Designing a minibinder against Tax1-binding protein 3

The target, Tax1-binding protein 3: MSYIPGQPLTAVVQRVEIHKLRQGENLILGFSIGGGIDQDPTQNPFSEDKTDKGIYVTRVTEGGPAEVAGLKMGDKIMQVNGWDMTMVTHDQARKRLTKKNEEVVRLLVTRHSLQEAVRQSMMS

The starting design, an 88-residue helical minibinder: MSSGGYNIELFKREARKIKRELIKELAEAKSENEFMRIGNELVDLVPQSGIFDDEEVLEIMREIIRRKGYSEKIYEMFKRYFEDFAEQ

Predicted structure:
Amino acid sequence: MSYIPGQPLTAVVQRVEIHKLRQGENLILGFSIGGGIDQDPTQNPFSEDKTDKGIYVTRVTEGGPAEVAGLKMGDKIMQVNGWDMTMVTHDQARKRLTKKNEEVVRLLVTRHSLQEAVRQSMMS
Amino acid sequence: MSSGGYNIELFKREARKIKRELIKELAEAKSENEFMRIGNELVDLVPQSGIFDDEEVLEIMREIIRRKGYSEKIYEMFKRYFEDFAEQ
């Protein structure tokens, strides 16, 4: 797949399996999210559609489980362990990701093409 | 430590750096919506890392909210997030 300026960007589906790291009573994920139906969608720096209220990855913390699993900044989270993430509040998304009885979360994400992902990382 | 390339000391160091960056960004926010976006990132980080005091973080956020003249309901929302996480 190639990127040519002026053409629509493509999004590809990725499946990411994160094995949380137990640290005391906490299960560490190693990434942060933005978005939600209760949030201002114009705050999303990664979306082409500035009305998109979906959940997106804002940071992947170096050294942590999400980095090891291959999650990338800008990924849009569509599902977590089969649960829909496309029409939820920010807090609902956070709670779905941080269930203390789930040591593994399997994410279905959409990701822009490789060239666009590189362009976005250079803008930050 | 564990297989898969985890580096807990690096993770904690990066988390402390991110916390400082997010607090600075909160202080520089230009709108309640921008504050909310950045605040959500900070609130998500604190319980996940296991190394931060949520009460200290909440007080810093409240001070910034008051200084900027933002709604106290923003503070109450973030306080609820920490309470909900603790109740799991």
């Amino acid at each position: 797949m190639s990127y040519i300026p002026g053409q629509p960007l493509t999004a590809v589906v990725q499946r990411v399996e994160i094995h949380k790291l137990r640290q005391g009573e906490n299960l560490i994920l190693g990434f942060s999210i933005g978005g939600g139906i209760d949030q201002d969608p114009t705050q999303n720096p990664f979306s082409e559609d500035k009305t998109d209220k979906g959940i997106y990855v804002t940071r992947v913390t170096e050294g942590g489980p999400a980095e090891v699993a291959g999650l990338k900044m800008g990924d849009k989270i569509m599902q977590v362990n089969g649960w829909d993430m496309t029409m939820v509040t920010h807090d609902q998304a956070r709670k779905r990701l941080t269930k203390k009885n789930e040591e593994v979360v399997r994410l279905l994400v959409t990701r822009h093409s490789l060239q666009e992902a590189v362009r976005q990382s250079m803008m930050s | 430590m564990s297989s898969g390339g985890y580096n807990i000391e690096l993770f904690k160091r990066e988390a402390r750096k991110i916390k400082r960056e997010l607090i600075k960004e909160l202080a520089e926010a230009k709108s309640e919506n921008e504050f909310m976006r950045i605040g959500n990132e900070l609130v998500d980080l604190v319980p996940q890392s296991g190394i931060f005091d949520d009460e200290e973080v909440l007080e810093i956020m409240r001070e910034i909210i008051r200084r900027k003249g933002y709604s106290e309901k923003i503070y109450e929302m973030f306080k609820r997030y920490f309470e909900d996480f603790a109740e799991q």

The target is a PDZ protein, with a groove of the kind that holds a partner's C-terminal carboxylate. The binder's second helix lay along that groove, between target residues L29 to I33 on one side and H90 and R94 on the other. Its first helix covered target R59 to G64, and its C-terminal end reached toward target K100. All structures and binding outcomes here were computed, and none was measured.

1. The first variant combined F to S at position 11 with Q to E at position 48. Binder F11, in the first helix, had rested against target I28, G30, T61, G63 and G64. Binder Q48, in the second, had touched target L29 and hydrogen-bonded to the backbone of G30 and F31. For this pair, predicted binding to the target was far lower, and the starting design remained the running best. S11 only grazed the surface, while E48 bonded to the backbone of target L29 and G30. Losing the aromatic ring probably left a gap, though neither substitution was tested alone.

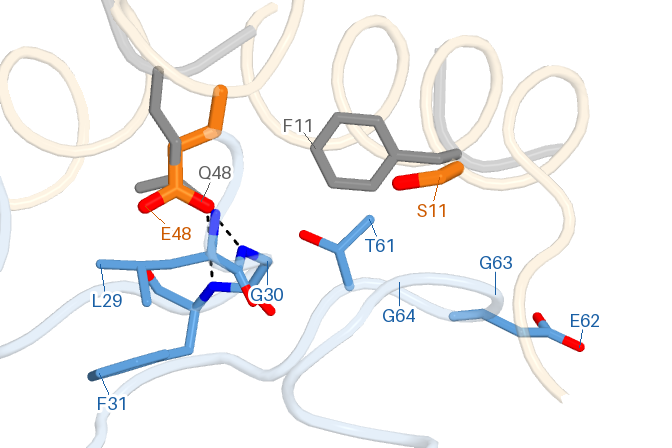
F to S at position 11 and Q to E at position 48, with old side chains gray, new ones orange, and target L29 to F31 and T61 to G64 blue. Only one of the repeated predictions is pictured each time, with dashes for its possible hydrogen bonds; the text follows the consensus of the predictions, so the two can differ.

2. Next came R to L at position 37 and N to L at position 40, both in the second helix. R37 had hydrogen-bonded to target Q43, and N40 to target Q39 while lying against H90. Against the running best, this variant was predicted to bind far more weakly, and it was dropped. The leucines still touched target Q43 and H90 but could not supply those hydrogen bonds, and binder E21 and E25 lost their salt bridges to target R59. This polar patch seemed to suit a pair of hydrocarbon side chains poorly.

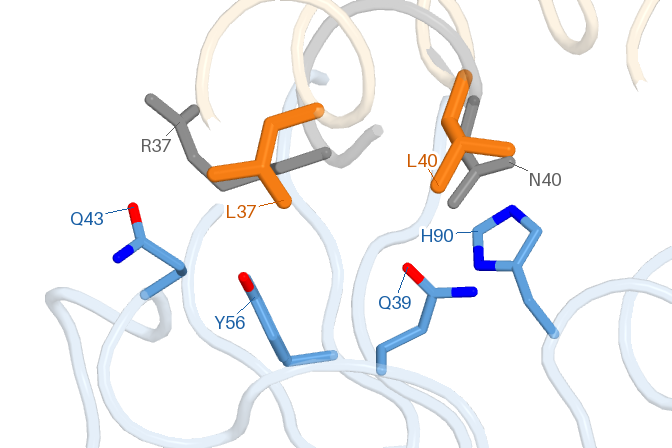
R to L at position 37 and N to L at position 40, beside target Q39, Q43, Y56 and H90.

3. This variant paired Y to V at position 6 with I to L at position 65. Y6, in the N-terminal loop, had bonded to the backbone of target H19 and touched L21, P65 and V68. Binder I65, in the third helix, had no lasting target contact. The substitutions strengthened predicted binding, and both entered the running best. V6 settled against target G64 and P65, while binder L65 stayed out of the interface. These contacts did not explain the gain.

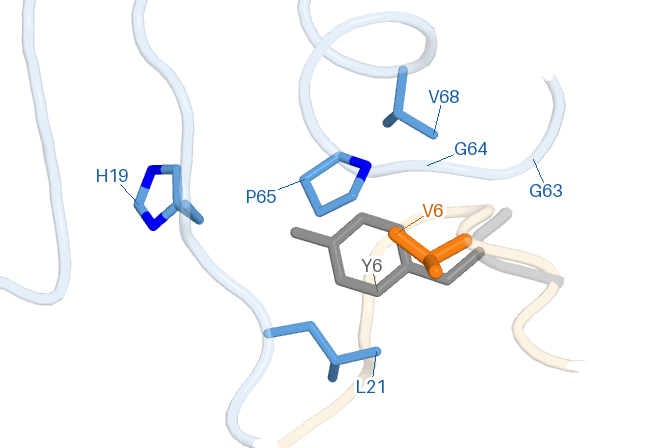
Y to V at position 6, near target H19, L21, G64, P65 and V68.

4. The only substitution here was D to E at position 44, in the second helix. D44 had touched target S32, bonded to the backbone of I33 and formed a salt bridge with R94. With glutamate, predicted binding was far lower, so aspartate stayed. E44 kept the backbone bond and reached target H90 but lost the salt bridge, and binder N33 came away from target D40 and Q43. Since the charge was unchanged, the extra methylene probably disturbed how the helix sat.

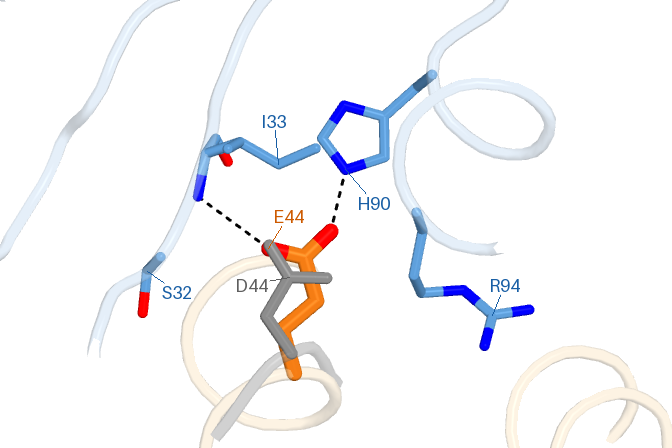
D to E at position 44, among target S32, I33, H90 and R94.

5. I to E at position 8 came with F to E at position 85. I8, in the first helix, had lain against target L21 and Q23. F85, in the fourth, had touched target T98 and made a backbone hydrogen bond with K100. This variant was modelled as binding more weakly than the running best and was set aside. E8 retained only target L21, E85 hardly reached target T98, and binder Q88 lost its bonds to the target backbone. Replacing hydrophobic surface with charge may have cost packing at either site.

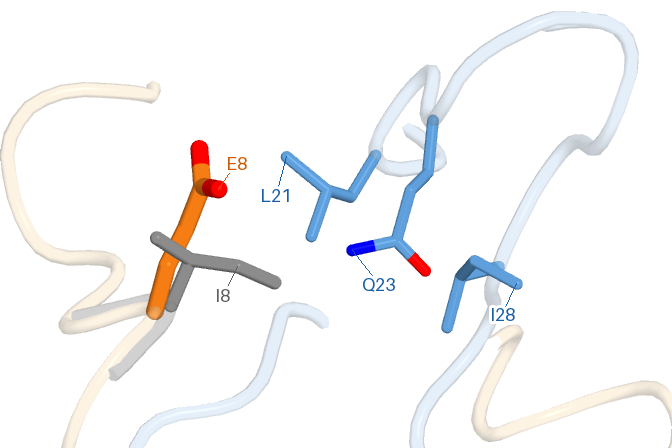
I to E at position 8, beside target L21, Q23 and I28.

6. D to E at position 44 returned, now with Q to E at position 88. D44 had engaged target S32, I33 and R94, while the binder's terminal Q88 had touched target K99 and K100 and bonded to the backbone of T98 and K100. The pair greatly weakened predicted binding and was not kept. E44 bonded only to target H90, E88 had no stable partner, and binder N33 again lost its contacts. The earlier single substitution suggested that E44 could suffice to explain this.

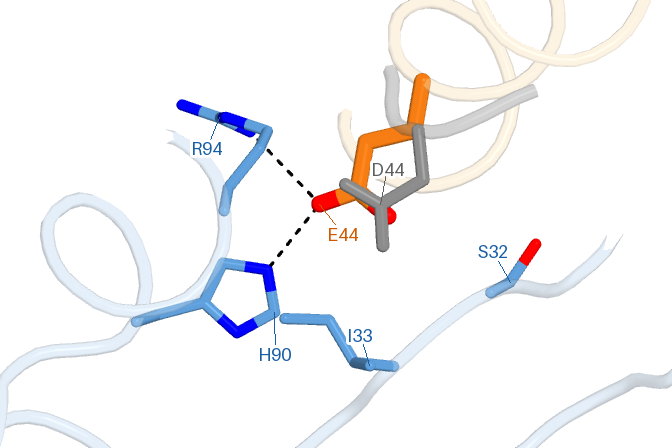
D to E at position 44 in this variant, with target S32, I33, H90 and R94.

7. The next substitutions were E to V at position 25 and Q to L at position 48. E25, in the first helix, had paired with target R59, and Q48 had bonded to the backbone of target F31. Computed binding was lower, and the running best stood. V25 lost touch with the target. L48 lay against target L29 and T98, bonding to L29 and G30 through its own backbone. The loss of either polar side chain could have been responsible.

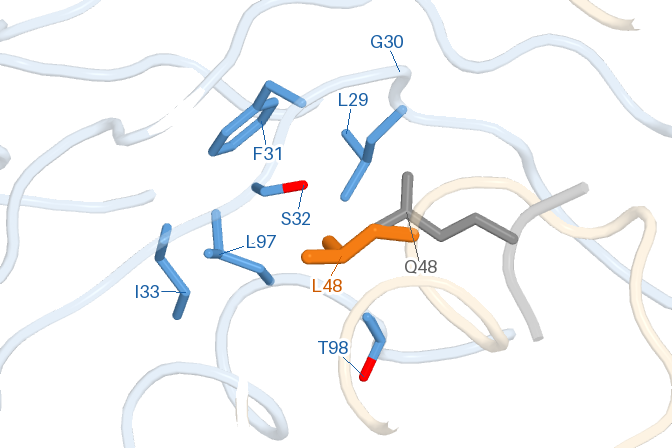
Q to L at position 48, near target L29 to I33, L97 and T98.

8. V to E at position 43 accompanied Q to S at position 48. V43, in the second helix, had only brushed target R94, and Q48 had bonded to the backbone of target F31. Compared with the running best, the variant was expected to bind more weakly, and it was discarded. Yet E43 gained a salt bridge with target R94, and S48 bonded to the backbone of target L29, G30 and F31. The contacts gave no clear reason for the decline, a reminder that added bonds need not improve a design.

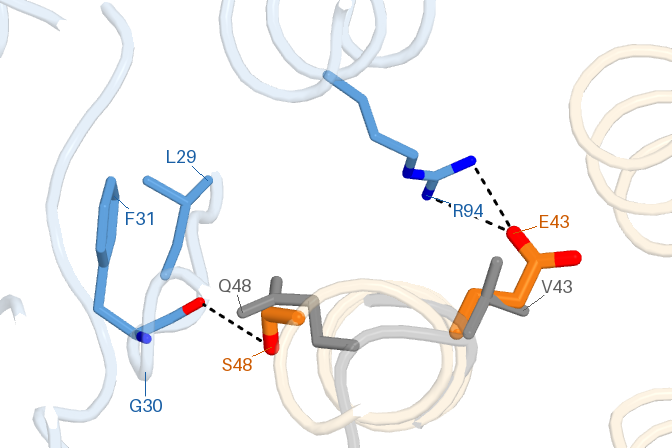
V to E at position 43 and Q to S at position 48, with target L29 to F31 and R94.

9. This variant carried V to Y at position 6 and Y to E at position 81. V6 had touched target G64 and P65, and Y81, in the fourth helix, had leaned on target R94. The substitutions left predicted binding about as it was, and neither was adopted. Y6 recovered its original contacts, while E81 sat near the like charge of target D91. Unless opposing effects cancelled, both positions were tolerant, which cast doubt on valine as the source of the earlier gain.

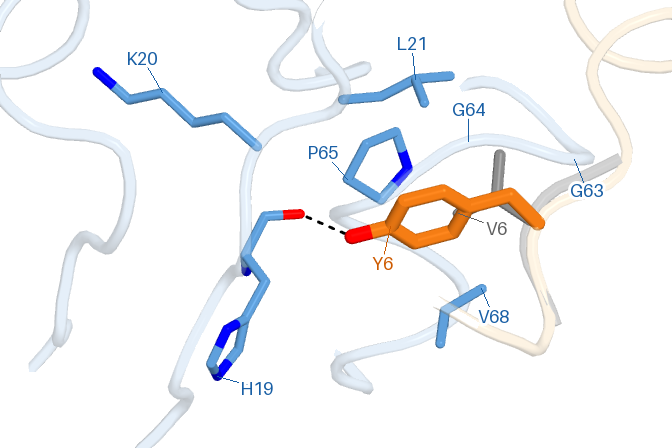
V to Y at position 6, near target H19, L21, G64, P65 and V68.

10. N to V at position 33 was joined by F to L at position 85. N33, early in the second helix, had hydrogen-bonded to target D40 and touched Q43, while binder F85 had met target T98 and K100. For this pair, predicted binding was lower, leaving the running best unchanged. V33 kept the packing without the hydrogen bond, L85 scarcely reached target T98, and binder D44 lost target S32 and I33. Either substitution might have loosened the fit.

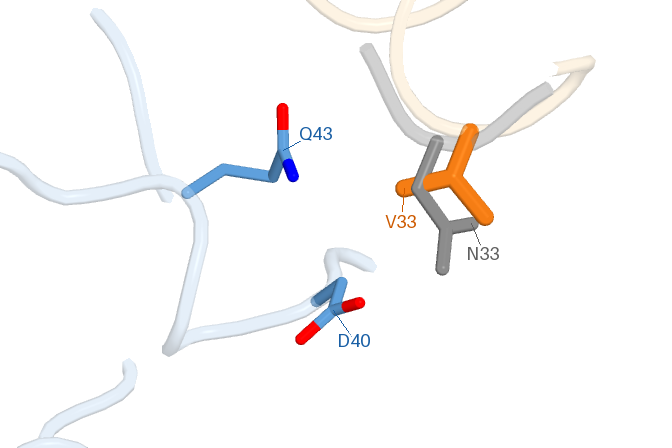
N to V at position 33, beside target D40 and Q43.

11. Q to D at position 48 was tried alone, replacing the glutamine that had bonded to the backbone of target F31. The variant was predicted to bind more tightly than the running best and took its place. D48 nestled against target I28 and L29 and bonded to the backbone of L29 and G30. Backbone amides in such a loop suit a carboxylate, so aspartate plausibly imitated a peptide's C terminus. Glutamate had made similar contacts in the first variant, where losing binder F11 could have masked any benefit.

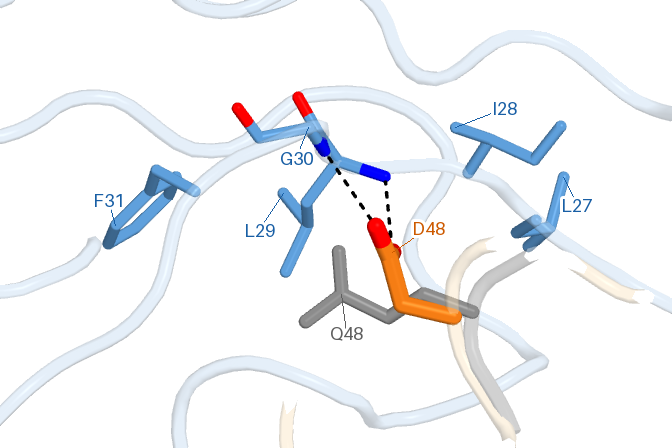
Q to D at position 48, against target L27 to F31.

12. Then came N to S at position 33 and P to I at position 47. N33 had engaged target D40 and Q43, and P47, in the second helix, had skimmed target N26. Together the substitutions strengthened modelled binding, and both were carried forward. S33 preserved the asparagine's contacts, I47 lightly touched target R94 and T98, and binder D44 gained a hydrogen bond to target H90. Removing proline may have steadied the helix beside binder D48, but that effect was not isolated.

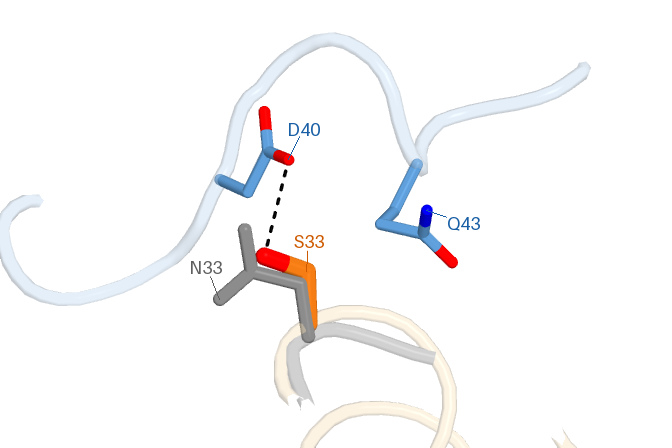
N to S at position 33, beside target D40 and Q43.

13. S to A at position 33 came with F to D at position 85. S33 had bonded to target D40, and F85 had touched and bonded to target K100. Predicted binding held roughly steady, and the running best was retained. A33 still met target D40 and Q43 without the hydrogen bond, and D85 was left at the edge of contact with target K100. Neither the serine hydroxyl nor the aromatic ring appeared essential in this background.

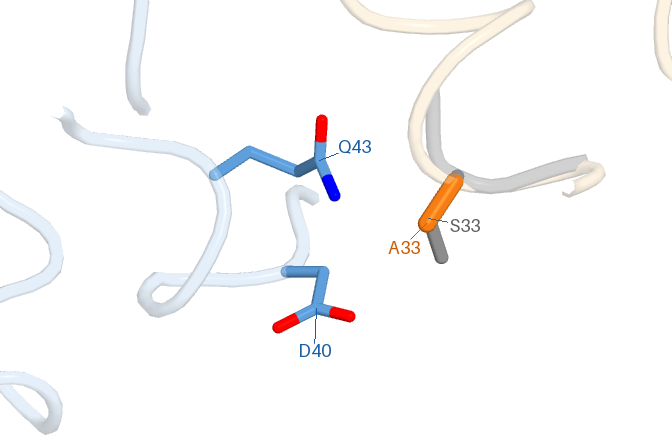
S to A at position 33, beside target D40 and Q43.

14. This variant had R to Q at position 37 and Q to D at position 88. R37 had bonded to target Q43, and Q88 to the backbone of target K100. Variant and running best were predicted to bind about equally, so nothing was carried forward. Q37 bonded to target Y56 and the Q43 backbone, and D88 formed a salt bridge with target K100. The new polar contacts probably made up for the old.

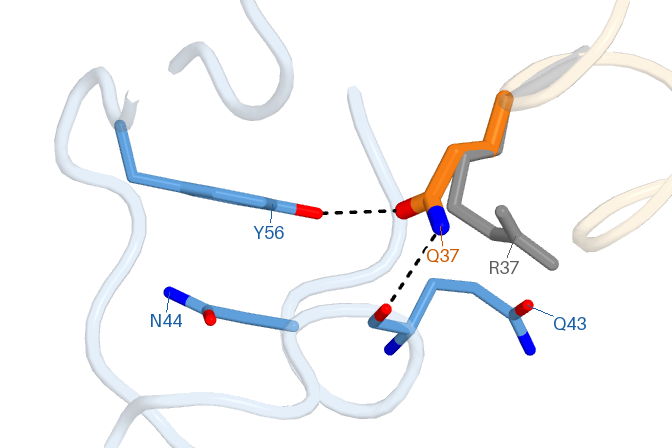
R to Q at position 37, with target Q43, N44 and Y56.

15. A to G at position 15 was combined with D to I at position 48. A15, in the first helix, had grazed target T61, and D48 had engaged target I28 to G30. The pair sharply weakened predicted binding and was rejected. G15 still only grazed target T61. I48 touched target L29, I33, R94 and T98 but lost the bond to G30, and binder S33 left target D40 and Q43. Hydrophobic packing seemed a poor replacement for the carboxylate, although glycine could also have destabilized the first helix.

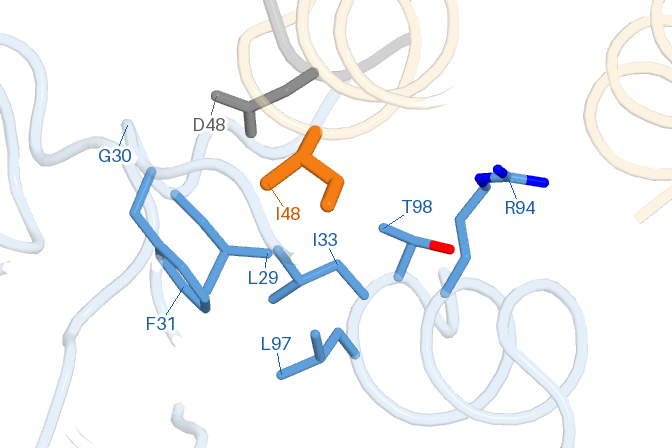
D to I at position 48, among target L29 to F31, I33, R94 and T98.

16. E to Y at position 21 was paired with L to T at position 45. E21, in the first helix, had formed a salt bridge with target R59, while L45, in the second, had no persistent target contact. For these substitutions, computed binding was about level, and neither was kept. Y21 merely brushed target R59, and T45 target S32. Binder E41 gained packing against target R59 and, with binder E25, may have covered for the missing charge.

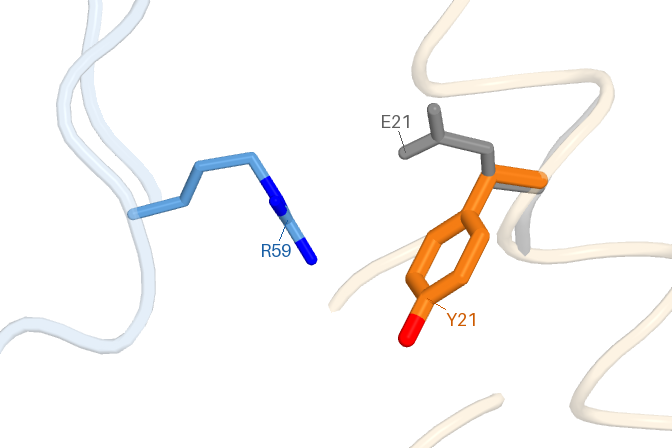
E to Y at position 21, beside target R59.

The overall best was variant 12: MSSGGVNIELFKREARKIKRELIKELAEAKSESEFMRIGNELVDLVIDSGIFDDEEVLEIMREILRRKGYSEKIYEMFKRYFEDFAEQ

It carried Y to V at position 6, N to S at position 33, P to I at position 47, Q to D at position 48 and I to L at position 65. It was predicted to bind far better than the start, with a confidently modelled interface.

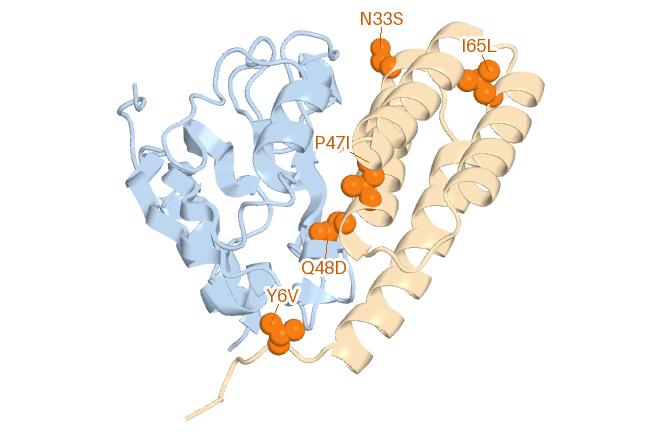
The final complex, with the target pale blue, the binder pale orange and side chains that differ from the start as orange spheres.

The predictions favored short acidic side chains in the groove: binder D48 against the backbone of target L29 and G30, and binder D44 among target S32, I33, H90 and R94. Single substitutions supported both. Evidence from pairs, which was less certain, favored an aromatic ring at binder position 11, hydrophobic packing at 8, hydrogen-bonding side chains at 37 and 40, a small residue at 33 and isoleucine over proline at 47. Acidic residues facing target R59 also appeared useful, though binder E21 seemed dispensable. Binder positions 6, 81, 85 and 88 each tolerated change in at least one pairing. The clearest thing to avoid was lengthening binder D44 to glutamate, and the predictions also went against variants that shrank position 11 or put hydrophobic side chains at 48, or at 37 and 40 together.